# A minibinder against a BTB domain-containing protein from Glomeromycetes

The starting design is an 83-residue minibinder that lays two helices and the edge of a sheet against a BTB domain-containing protein from Glomeromycetes.

Target sequence: MTTTTTTTTTTQFLPLDQFVPDLQNVDFQGHLQLIDGIPINYILEKLHNLGPSYYNDKSTADTELHIKGYNKNPFFVHKEYLILQSNFFQKVFKNLTSGDVVTIGLPFPQNFEPILEYLYDGNDDKLYESLDADNYKKIWENVKYLGLGVKAVAVCEAFQEYSET

Starting design: MTGTLTVRRTSDGLHMELDGNDSDKTRRRVAFYERLMRLVDADDEADEELFIRLIRFFARRLGFTEMSISSESEDEIVFKLRQ

Predicted starting complex, target first:
């Protein structure tokens, strides 16, 4: 390592308050929700870029997530993918000292995995393709229960509109 | 509880290391944050203020409540963290 620079030393500690965004109010016109002055869509872009390589990866996950009544538990998750995209998970993980094993209930426990995949990849088309006449209302209820943003709701609405034609 | 987070630009890319009372879980989270920060470091539109704000976010997620910059050079920033 080589350095030729002026080193600036500061001893002032600054609080690290977490600003929890209201994900329901994120809009597409660039009015971005902020966490510590960071546009939330910026950090989500980076997360979604990495998402497929981290999905359900036990070796990197920080949380073991169980869905009550689901027969293929557990999911191995990274809290950032959840707290930045879901009002429900923001509340669940508000306390950083919470344990590594979390159990939650959902309106339709068997319809969780497409939603978790979506939280990791942000892929609207993939979520849409996962919908069918049997499951879309159930996934939509889970999306609403989890307090996901308007994009996930819009995918469910688009499927409903298509299926009614 | 206290910690020292060193963020250093090397020939192999951005490296992050937390010294202190860390666990295997904490090391995995730091490694995850390192991967994210490598994407940020490669982004020509990201400035130092955004970079430091992201570090603050990650420090909070690691359980710390306060942070200071202990030293800063062209290729290294050292943060002191405490609860």
């Amino acid at each position: 390592m080589t350095t030729t620079t002026t080193t600036t030393t500061t001893t002032q500690f600054l609080p690290l308050d977490q600003f929890v965004p209201d994900l329901q109010n994120v809009d597409f016109q660039g009015h971005l929700q902020l966490i510590d002055g960071i546009p939330i869509n910026y950090i989500l872009e980076k997360l979604h870029n990495l998402g497929p390589s981290y999905y359900n990866d036990k070796s990197t996950a920080d949380t073991e997530l169980h869905i009550k009544g689901y027969n293929k538990n557990p999911f191995f998750v990274h809290k950032e993918y959840l707290i930045l995209q879901s009002n429900f998970f923001q509340k669940v993980f508000k306390n950083l000292t919470s344990g590594d094993v979390v159990t939650i209930g959902l309106p339709f426990p068997q319809n969780f995995e497409p939603i978790l995949e979506y939280l990791y990849d942000g892929n609207d088309d993939k979520l849409y393709e996962s919908l069918d006449a049997d499951n879309y209302k159930k996934i939509w209820e889970n999306v609403k229960y989890l307090g996901l943003g308007v994009k996930a709701v819009a995918v469910c609405e688009a499927f409903q509109e298509y299926s009614e034609t | 509880m206290t910690g020292t987070l060193t963020v250093r630009r090397t020939s192999d890319g951005l490296h992050m290391e937390l010294d202190g009372n860390d666990s295997d879980k904490t090391r995995r989270r730091v490694a995850f944050y390192e991967r994210l920060m490598r994407l940020v470091d490669a982004d020509d539109e990201a400035d130092e203020e955004l970079f430091i704000r992201l570090i603050r976010f990650f420090a909070r997620r690691l359980g710390f409540t306060e942070m200071s910059i202990s030293s800063e050079s062209e290729d290294e920033i050292v943060f002191k963290l405490r609860q």

Binder helix 1 runs along the target's K46, L47, L50 and Y54, and forms salt bridges at one end with target D62, E80 and D100. Helix 2 covers a hydrophobic patch that includes target I38, I43 and L84. Strand 3 pairs with the backbone of the target's N-terminal segment at T10, L14 and L16.

All structures and effects described here come from a structural model and, though plausible, have not been tested experimentally. Each trial edits the parent sequence, meaning the best binder so far, and is compared with it.

## The strand edge and the flanking helices

Trial 1 makes G63N, at a binder loop glycine that only grazes target L96. The edit is predicted to be neutral, and the parent sequence stays. The asparagine finds no lasting partner, as might be expected at the rim of the interface.

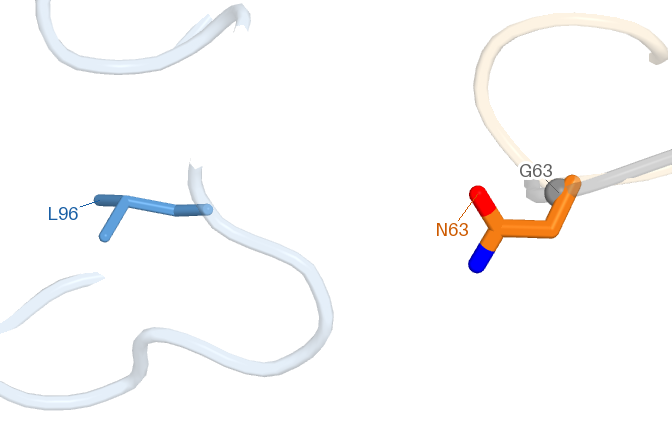
G63N beside target L96, with the old side chain gray, the new one orange and the target's residues blue. Only one of the repeated predictions is pictured each time, with dashes for its possible hydrogen bonds; the discussion ignores those that don't recur across predictions.

Trial 2 combines M67Q/S68A/S71T/V78I. Binder M67 pairs with the backbone of target L14 and rests on L16, S68 touches target F13, S71 skims the threonine run, and V78 has no stable contact. The set is predicted to be harmless but is not kept. None of the new residues holds a steady contact, so this stretch of strand seems to tolerate some loosening.

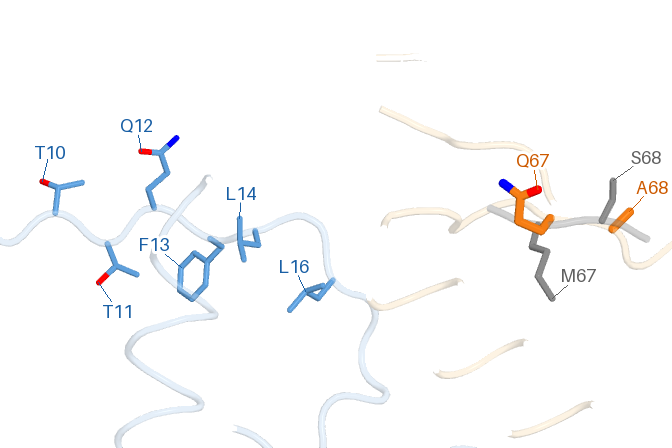
M67Q and S68A opposite target T10 to L14 and L16.

In trial 3, L36H/R60H/S71N/E74R, binder L36 starts against target K46, L47 and L50, while R60 hydrogen-bonds to the target L16 backbone. S71 and E74 are peripheral. This variant is predicted to bind worse and is dropped. H60 still touches target L16 but loses the hydrogen bond, and H36 puts a polar ring against target I43 and L47. Either could account for the loss.

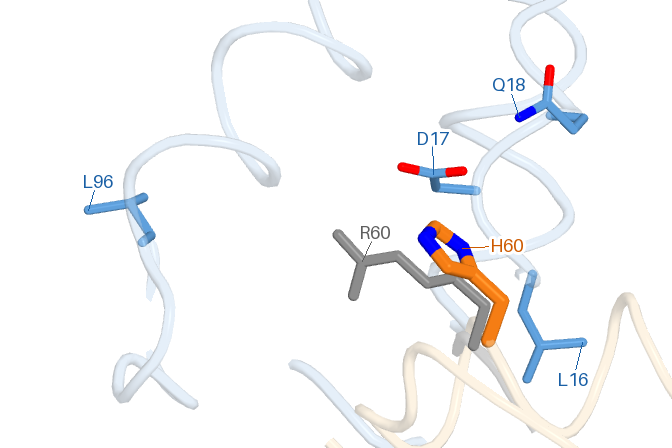
R60H with target L16, D17, Q18 and L96.

Trial 4 is L39W/D43Q/R56K/S73Q. Binder L39 lies on target K46, N49 and L50, and D43 both hydrogen-bonds to target Y42 and forms a salt bridge with K46. R56 leans on target L16, and S73 is free. The result is a large predicted loss, so the edits are discarded. The model cannot place this binder reliably, leaving no contacts to read. Removing the aspartate's charge and adding a bulky indole nearby are both plausible causes.

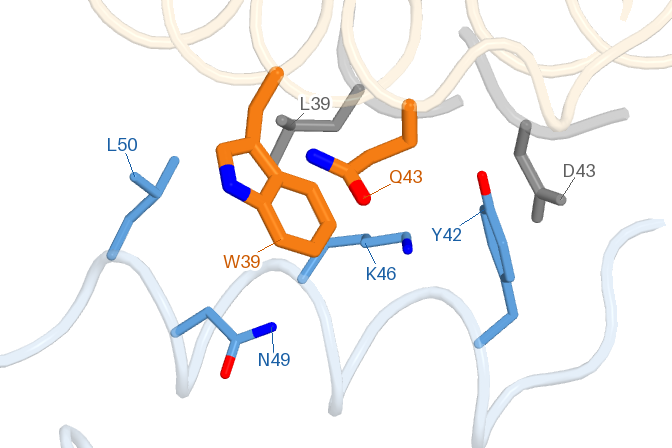
L39W and D43Q with target Y42, K46, N49 and L50.

Trial 5 tests R35I/E66D/E72D. Binder R35 lies across target L50 and Y54, E66 sits on target F13, and E72 brushes the threonines. Binding is predicted to be unchanged, and the parent sequence stands. I35 and D66 keep the same partners, suggesting that the arginine contributes mainly through its aliphatic stem.

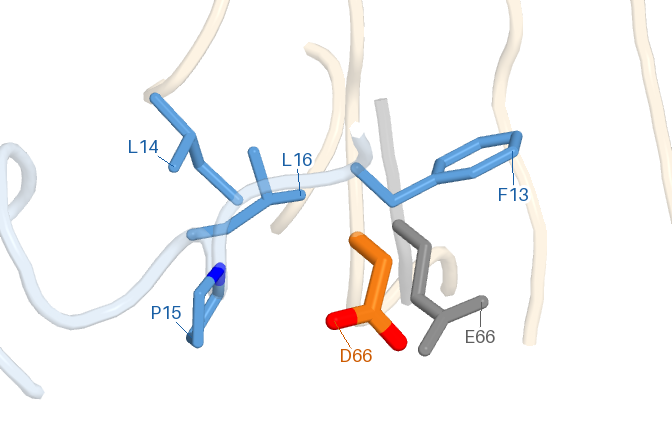
E66D beside target F13, L14, P15 and L16.

## Helix 1 and the surface from target K46 to E80

Trial 6 makes the single edit L39E, replacing the binder leucine that lies on target K46, N49 and L50. It is predicted to be beneficial and enters the parent sequence. E39 touches only target L50 and shows no salt bridge, so the contacts do not explain the gain. Perhaps a polar side chain simply suits a site bordered by lysine and asparagine.

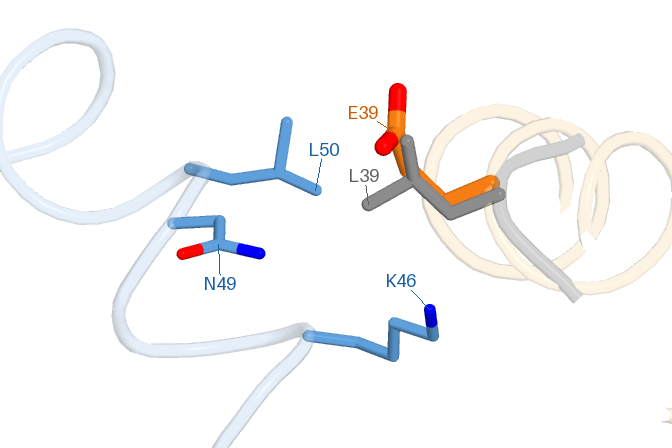
L39E with target K46, N49 and L50.

Trial 7 brings R28N/R35Y/D75I/R82H. Binder R28 touches target T60 and hydrogen-bonds to the A61 backbone, R35 covers target L50 and Y54, R82 rests on target F13, and D75 has no partner. The combination is predicted to be harmful and is set aside. The shorter N28 bonds to the target S59 backbone instead, Y35 keeps only Y54, and H82 leaves F13. The cost may be spread over these changes.

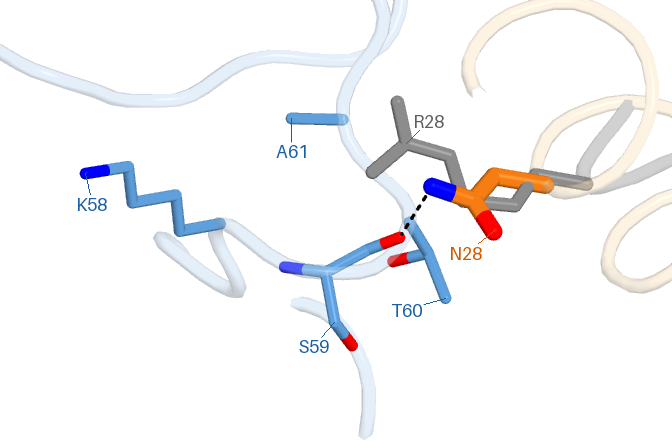
R28N against the target loop of K58, S59, T60 and A61.

Trial 8 is R29K/E45D/R61Q. Binder R29 forms salt bridges with target D62 and E80 but sits near the like charge of target K79. R61 touches target I83, and E45 makes no steady contact. This variant is predicted to bind better and becomes the parent sequence. K29 keeps both salt bridges without the close approach to K79, and Q61 hydrogen-bonds to that lysine. Binder F57 also picks up target F19 and E80. Less positive charge around K79 is a reasonable explanation, though no edit is tested alone.

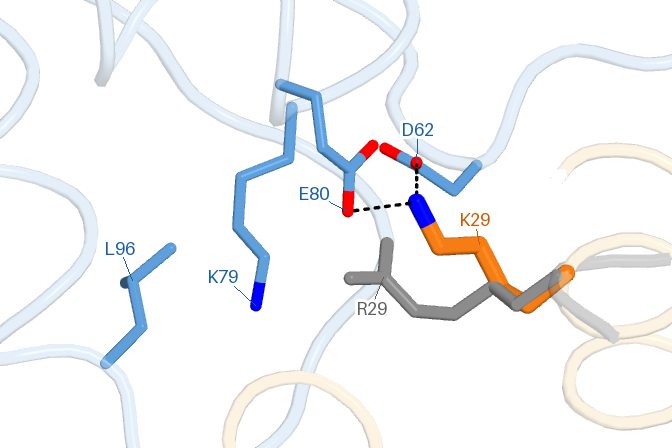
R29K among target D62, K79, E80 and L96.

Trial 9 shortens four binder side chains with K25I/F32L/L36V/R53A. K25 pairs with target D100, and F32 contacts target L47, Y54, H78, E80 and Y81. L36 lies on target I43, K46, L47 and L50, while R53 bonds to the target D36 backbone. Together they give a predicted gain, and all are carried forward.

I25 now rests on target D62 and G99, L32 keeps L47 and Y54, V36 keeps K46, and A53 meets P39. Elsewhere, binder R28 adds a hydrogen bond to the target S59 backbone, and binder L54 reaches target P39. Smaller side chains may let the helices settle more comfortably, but the credit belongs to the set.

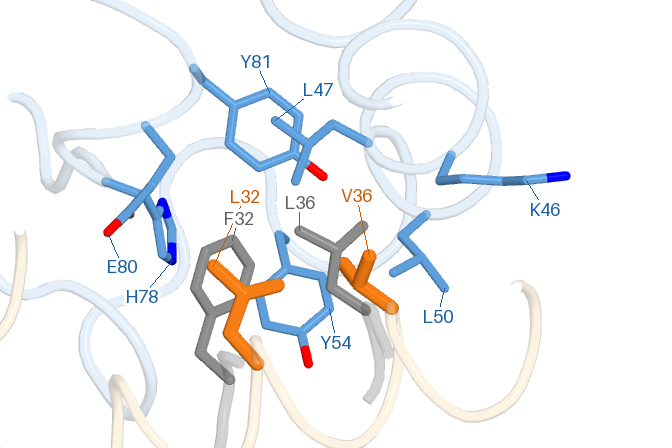
F32L and L36V with target K46, L47, L50, Y54, H78, E80 and Y81.

## The helix faces and the target's N-terminal segment

Trial 10 makes V36Y/A53Y/S68L/E72N. Binder V36 touches target K46, A53 touches P39, S68 touches F13, and E72 just reaches the threonines. The set is predicted to be strongly deleterious and goes no further. Y36, L68 and N72 all add contacts, but Y53 leaves target P39, and binder V40 and D43 no longer pack against target Y42. The tyrosines probably wedge the helices out of position, at a cost the extra contacts cannot repay.

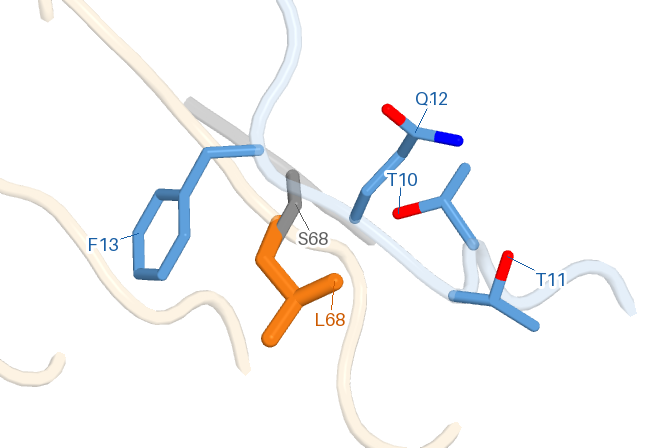
S68L along target T10, T11, Q12 and F13.

Trial 11 tries E39W alone, where the binder's glutamate now rests on target K46. Binding is predicted to be worse, so the glutamate stays. The indole touches target K46 and N49, but binder D43 loses its packing on target Y42. A large ring here seems to disturb its neighbor, which may also have contributed in trial 4.

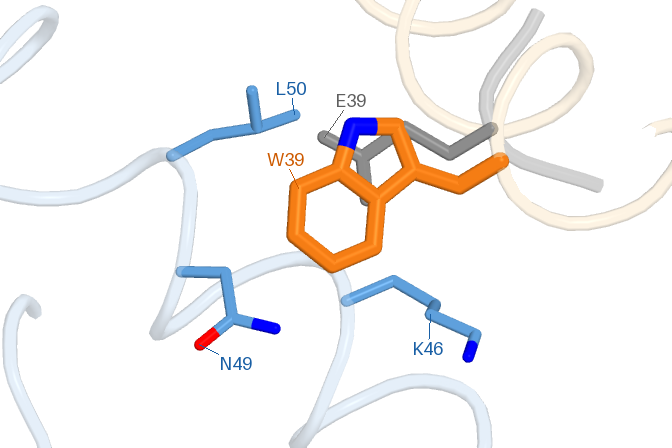
E39W with target K46, N49 and L50.

In trial 12, R35W/V40A/M67I, binder R35 spans target L50 and Y54, V40 touches target Y42, and M67 engages target L14 and L16. The edits are predicted to be harmful and are not retained. A40 and I67 keep those partners, but W35 loses Y54. Binder F57 also leaves target I83, and Q61 loses its bond to target K79. As in trial 7, an aromatic at 35 holds only one of two partners, hinting at a poor fit.

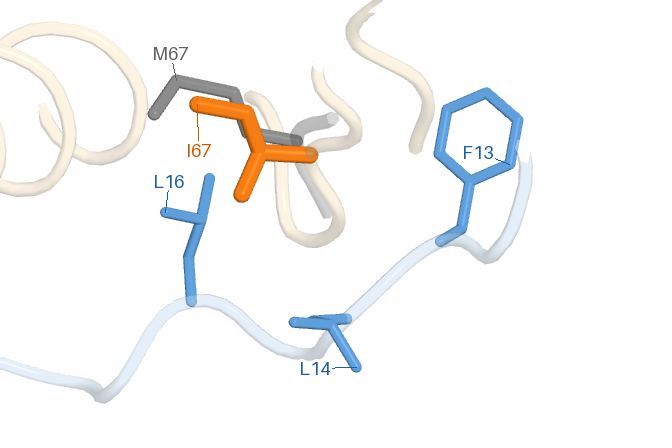
M67I opposite target F13, L14 and L16.

Trial 13 is S70H, at a binder serine in faint contact with target T8 to T10. It is predicted to be neutral, leaving the parent sequence as it is. H70 makes a backbone hydrogen bond with target T10, but pairing with this probably flexible tail appears to be worth little.

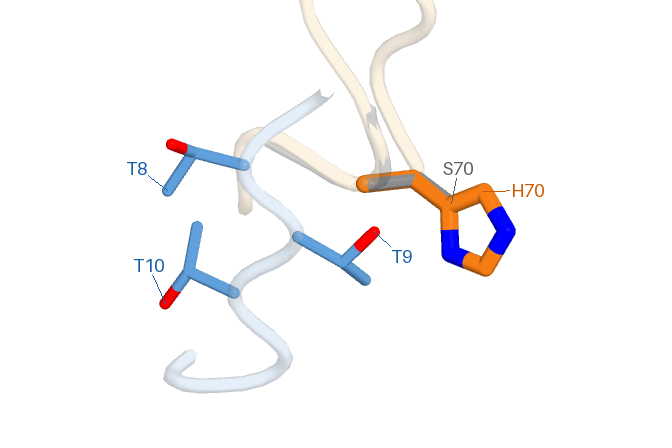
S70H beside target T8, T9 and T10.

Trial 14 makes R28K, where the binder's arginine hydrogen-bonds to the backbone of target K58, S59 and A61. The swap is predicted to be harmless, and it is not adopted. K28 keeps the A61 bond and the packing on T60. A long basic side chain that reaches A61 may be enough, and the asparagine of trial 7 does not reach it.

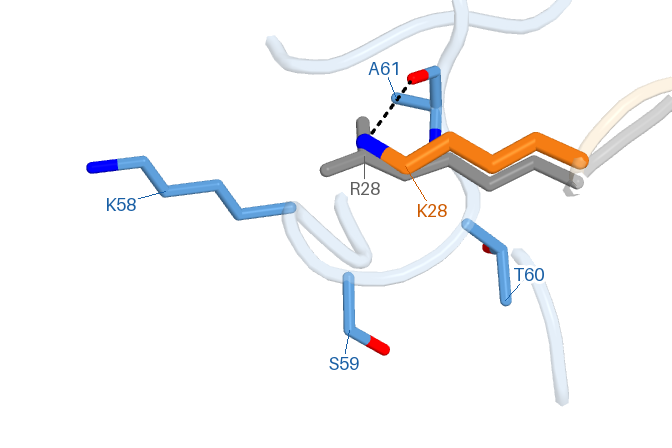
R28K against target K58, S59, T60 and A61.

Trial 15, E39Q, removes the charge from the binder glutamate lying on target K46. No change in binding is predicted, and E39 remains. Q39 hydrogen-bonds to target N49 and the K46 backbone, while helix 2 sheds some contacts. Since the amide does about as well as the acid, polarity without bulk seems to matter more here than charge.

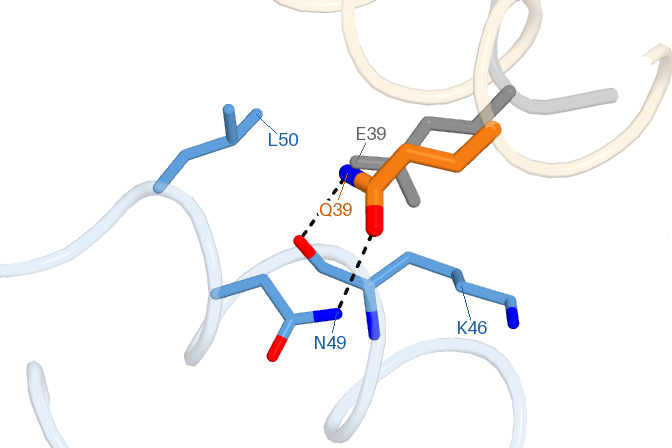
E39Q with target K46, N49 and L50.

Trial 16 tests E66M, at the binder glutamate that sits on target F13. This is predicted to be neutral, so the parent sequence holds. Methionine extends the contact to target L14 and P15. With glutamate, aspartate and methionine all tolerated, the site is probably too exposed to discriminate.

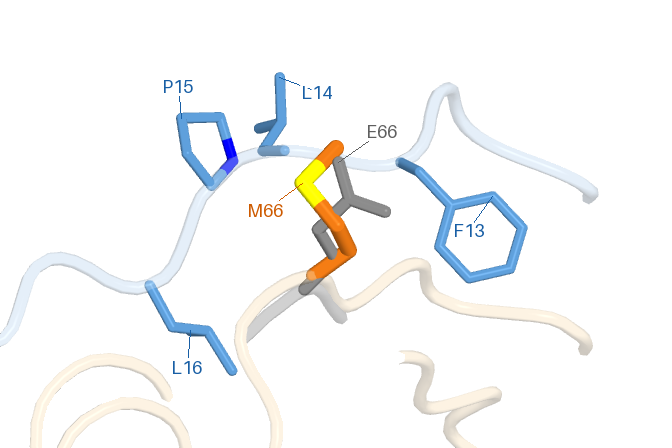
E66M along target F13, L14, P15 and L16.

## Helix 2 and the patch around target I38

Trial 17 combines I25V/A53V/F57R/R82P. Binder F57 nestles among target F19, I38, I43, I83 and L84. I25 touches target D62 and G99, A53 touches P39, and R82 touches F13. A large loss is predicted, and the edits are rejected. R57 abandons the hydrophobic cluster for a salt bridge with target E80, and the pose shifts. Binder K29 loses both salt bridges and Y33 its hydrogen bond to E80. Putting a charge in place of the phenyl ring is the likeliest cause, although proline could also distort strand 4.

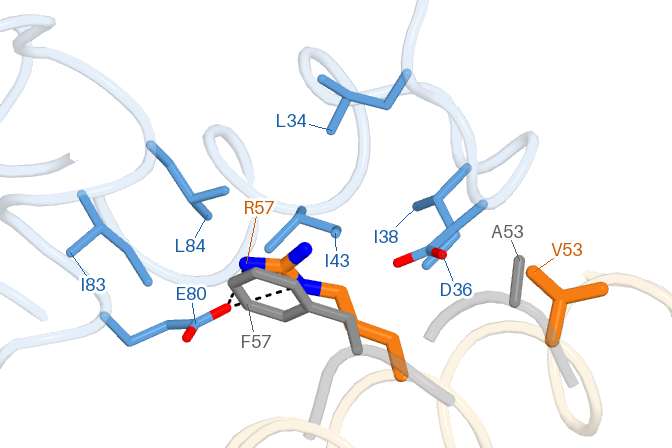
F57R and A53V with target L34, D36, I38, I43, E80, I83 and L84.

Trial 18 is L50D/Q61S/E72M. Binder L50 lies on target P39 and Y42, Q61 hydrogen-bonds to target K79, and E72 skims the threonines. The variant is predicted to bind worse and is not kept. D50 sets a carboxylate against target I38, binder L54 loses target P39 and Y42, and S61 no longer reaches K79. M72 gains a backbone bond to target T8, which apparently cannot offset the poorer packing and the lost lysine contact.

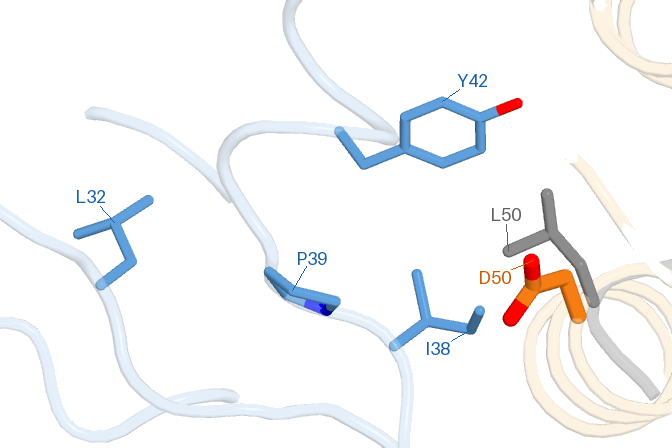
L50D with target L32, I38, P39 and Y42.

## The resulting complex

The best design comes from trial 9 and carries K25I/R29K/F32L/L36V/L39E/E45D/R53A/R61Q. It is predicted to bind far better than the starting design, and its interface is modelled with confidence.

Final design: MTGTLTVRRTSDGLHMELDGNDSDITRRKVALYERVMREVDADDDADEELFIALIRFFARQLGFTEMSISSESEDEIVFKLRQ

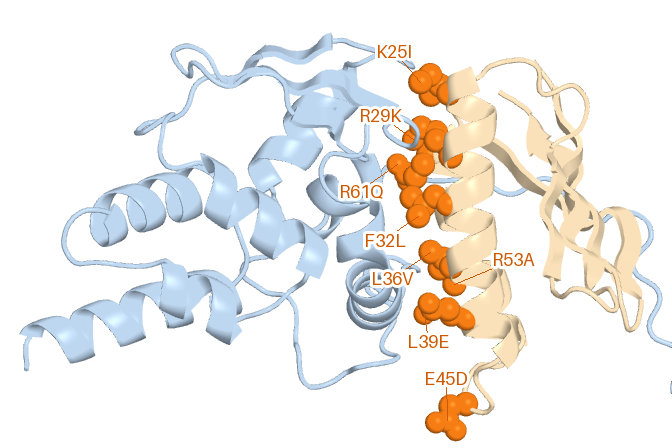
The final complex, with the target pale blue, the binder pale orange and the side chains that differ from the start as orange spheres.

## What this target wants

The predictions favor a hydrophobic face on helix 2, with binder F57 in the cluster around target I38, I43 and L84, and binder L50 and L54 on target P39 and Y42. Around it they favor matched polar groups: binder D43 at target Y42 and K46, K29 and Y33 at target E80, and a neutral Q61 at target K79. Binder position 28 suits arginine or lysine reaching the target A61 backbone, and R60 supplies a bond to the target L16 backbone.

Elsewhere the model favors modest size: aliphatic residues at binder 25, 32 and 36, alanine at 53, arginine or isoleucine at 35, and glutamate or glutamine at 39. Strand 3 pairs with target L14 and L16, but extra contacts along that segment bring no predicted benefit.

The things to avoid are charges at binder 50 and 57, aromatic rings at 35, 36, 39 and 53, and crowding positive charge near target K79. Of these, only tryptophan at 39 is tested alone, so the rest are inferences from combined edits.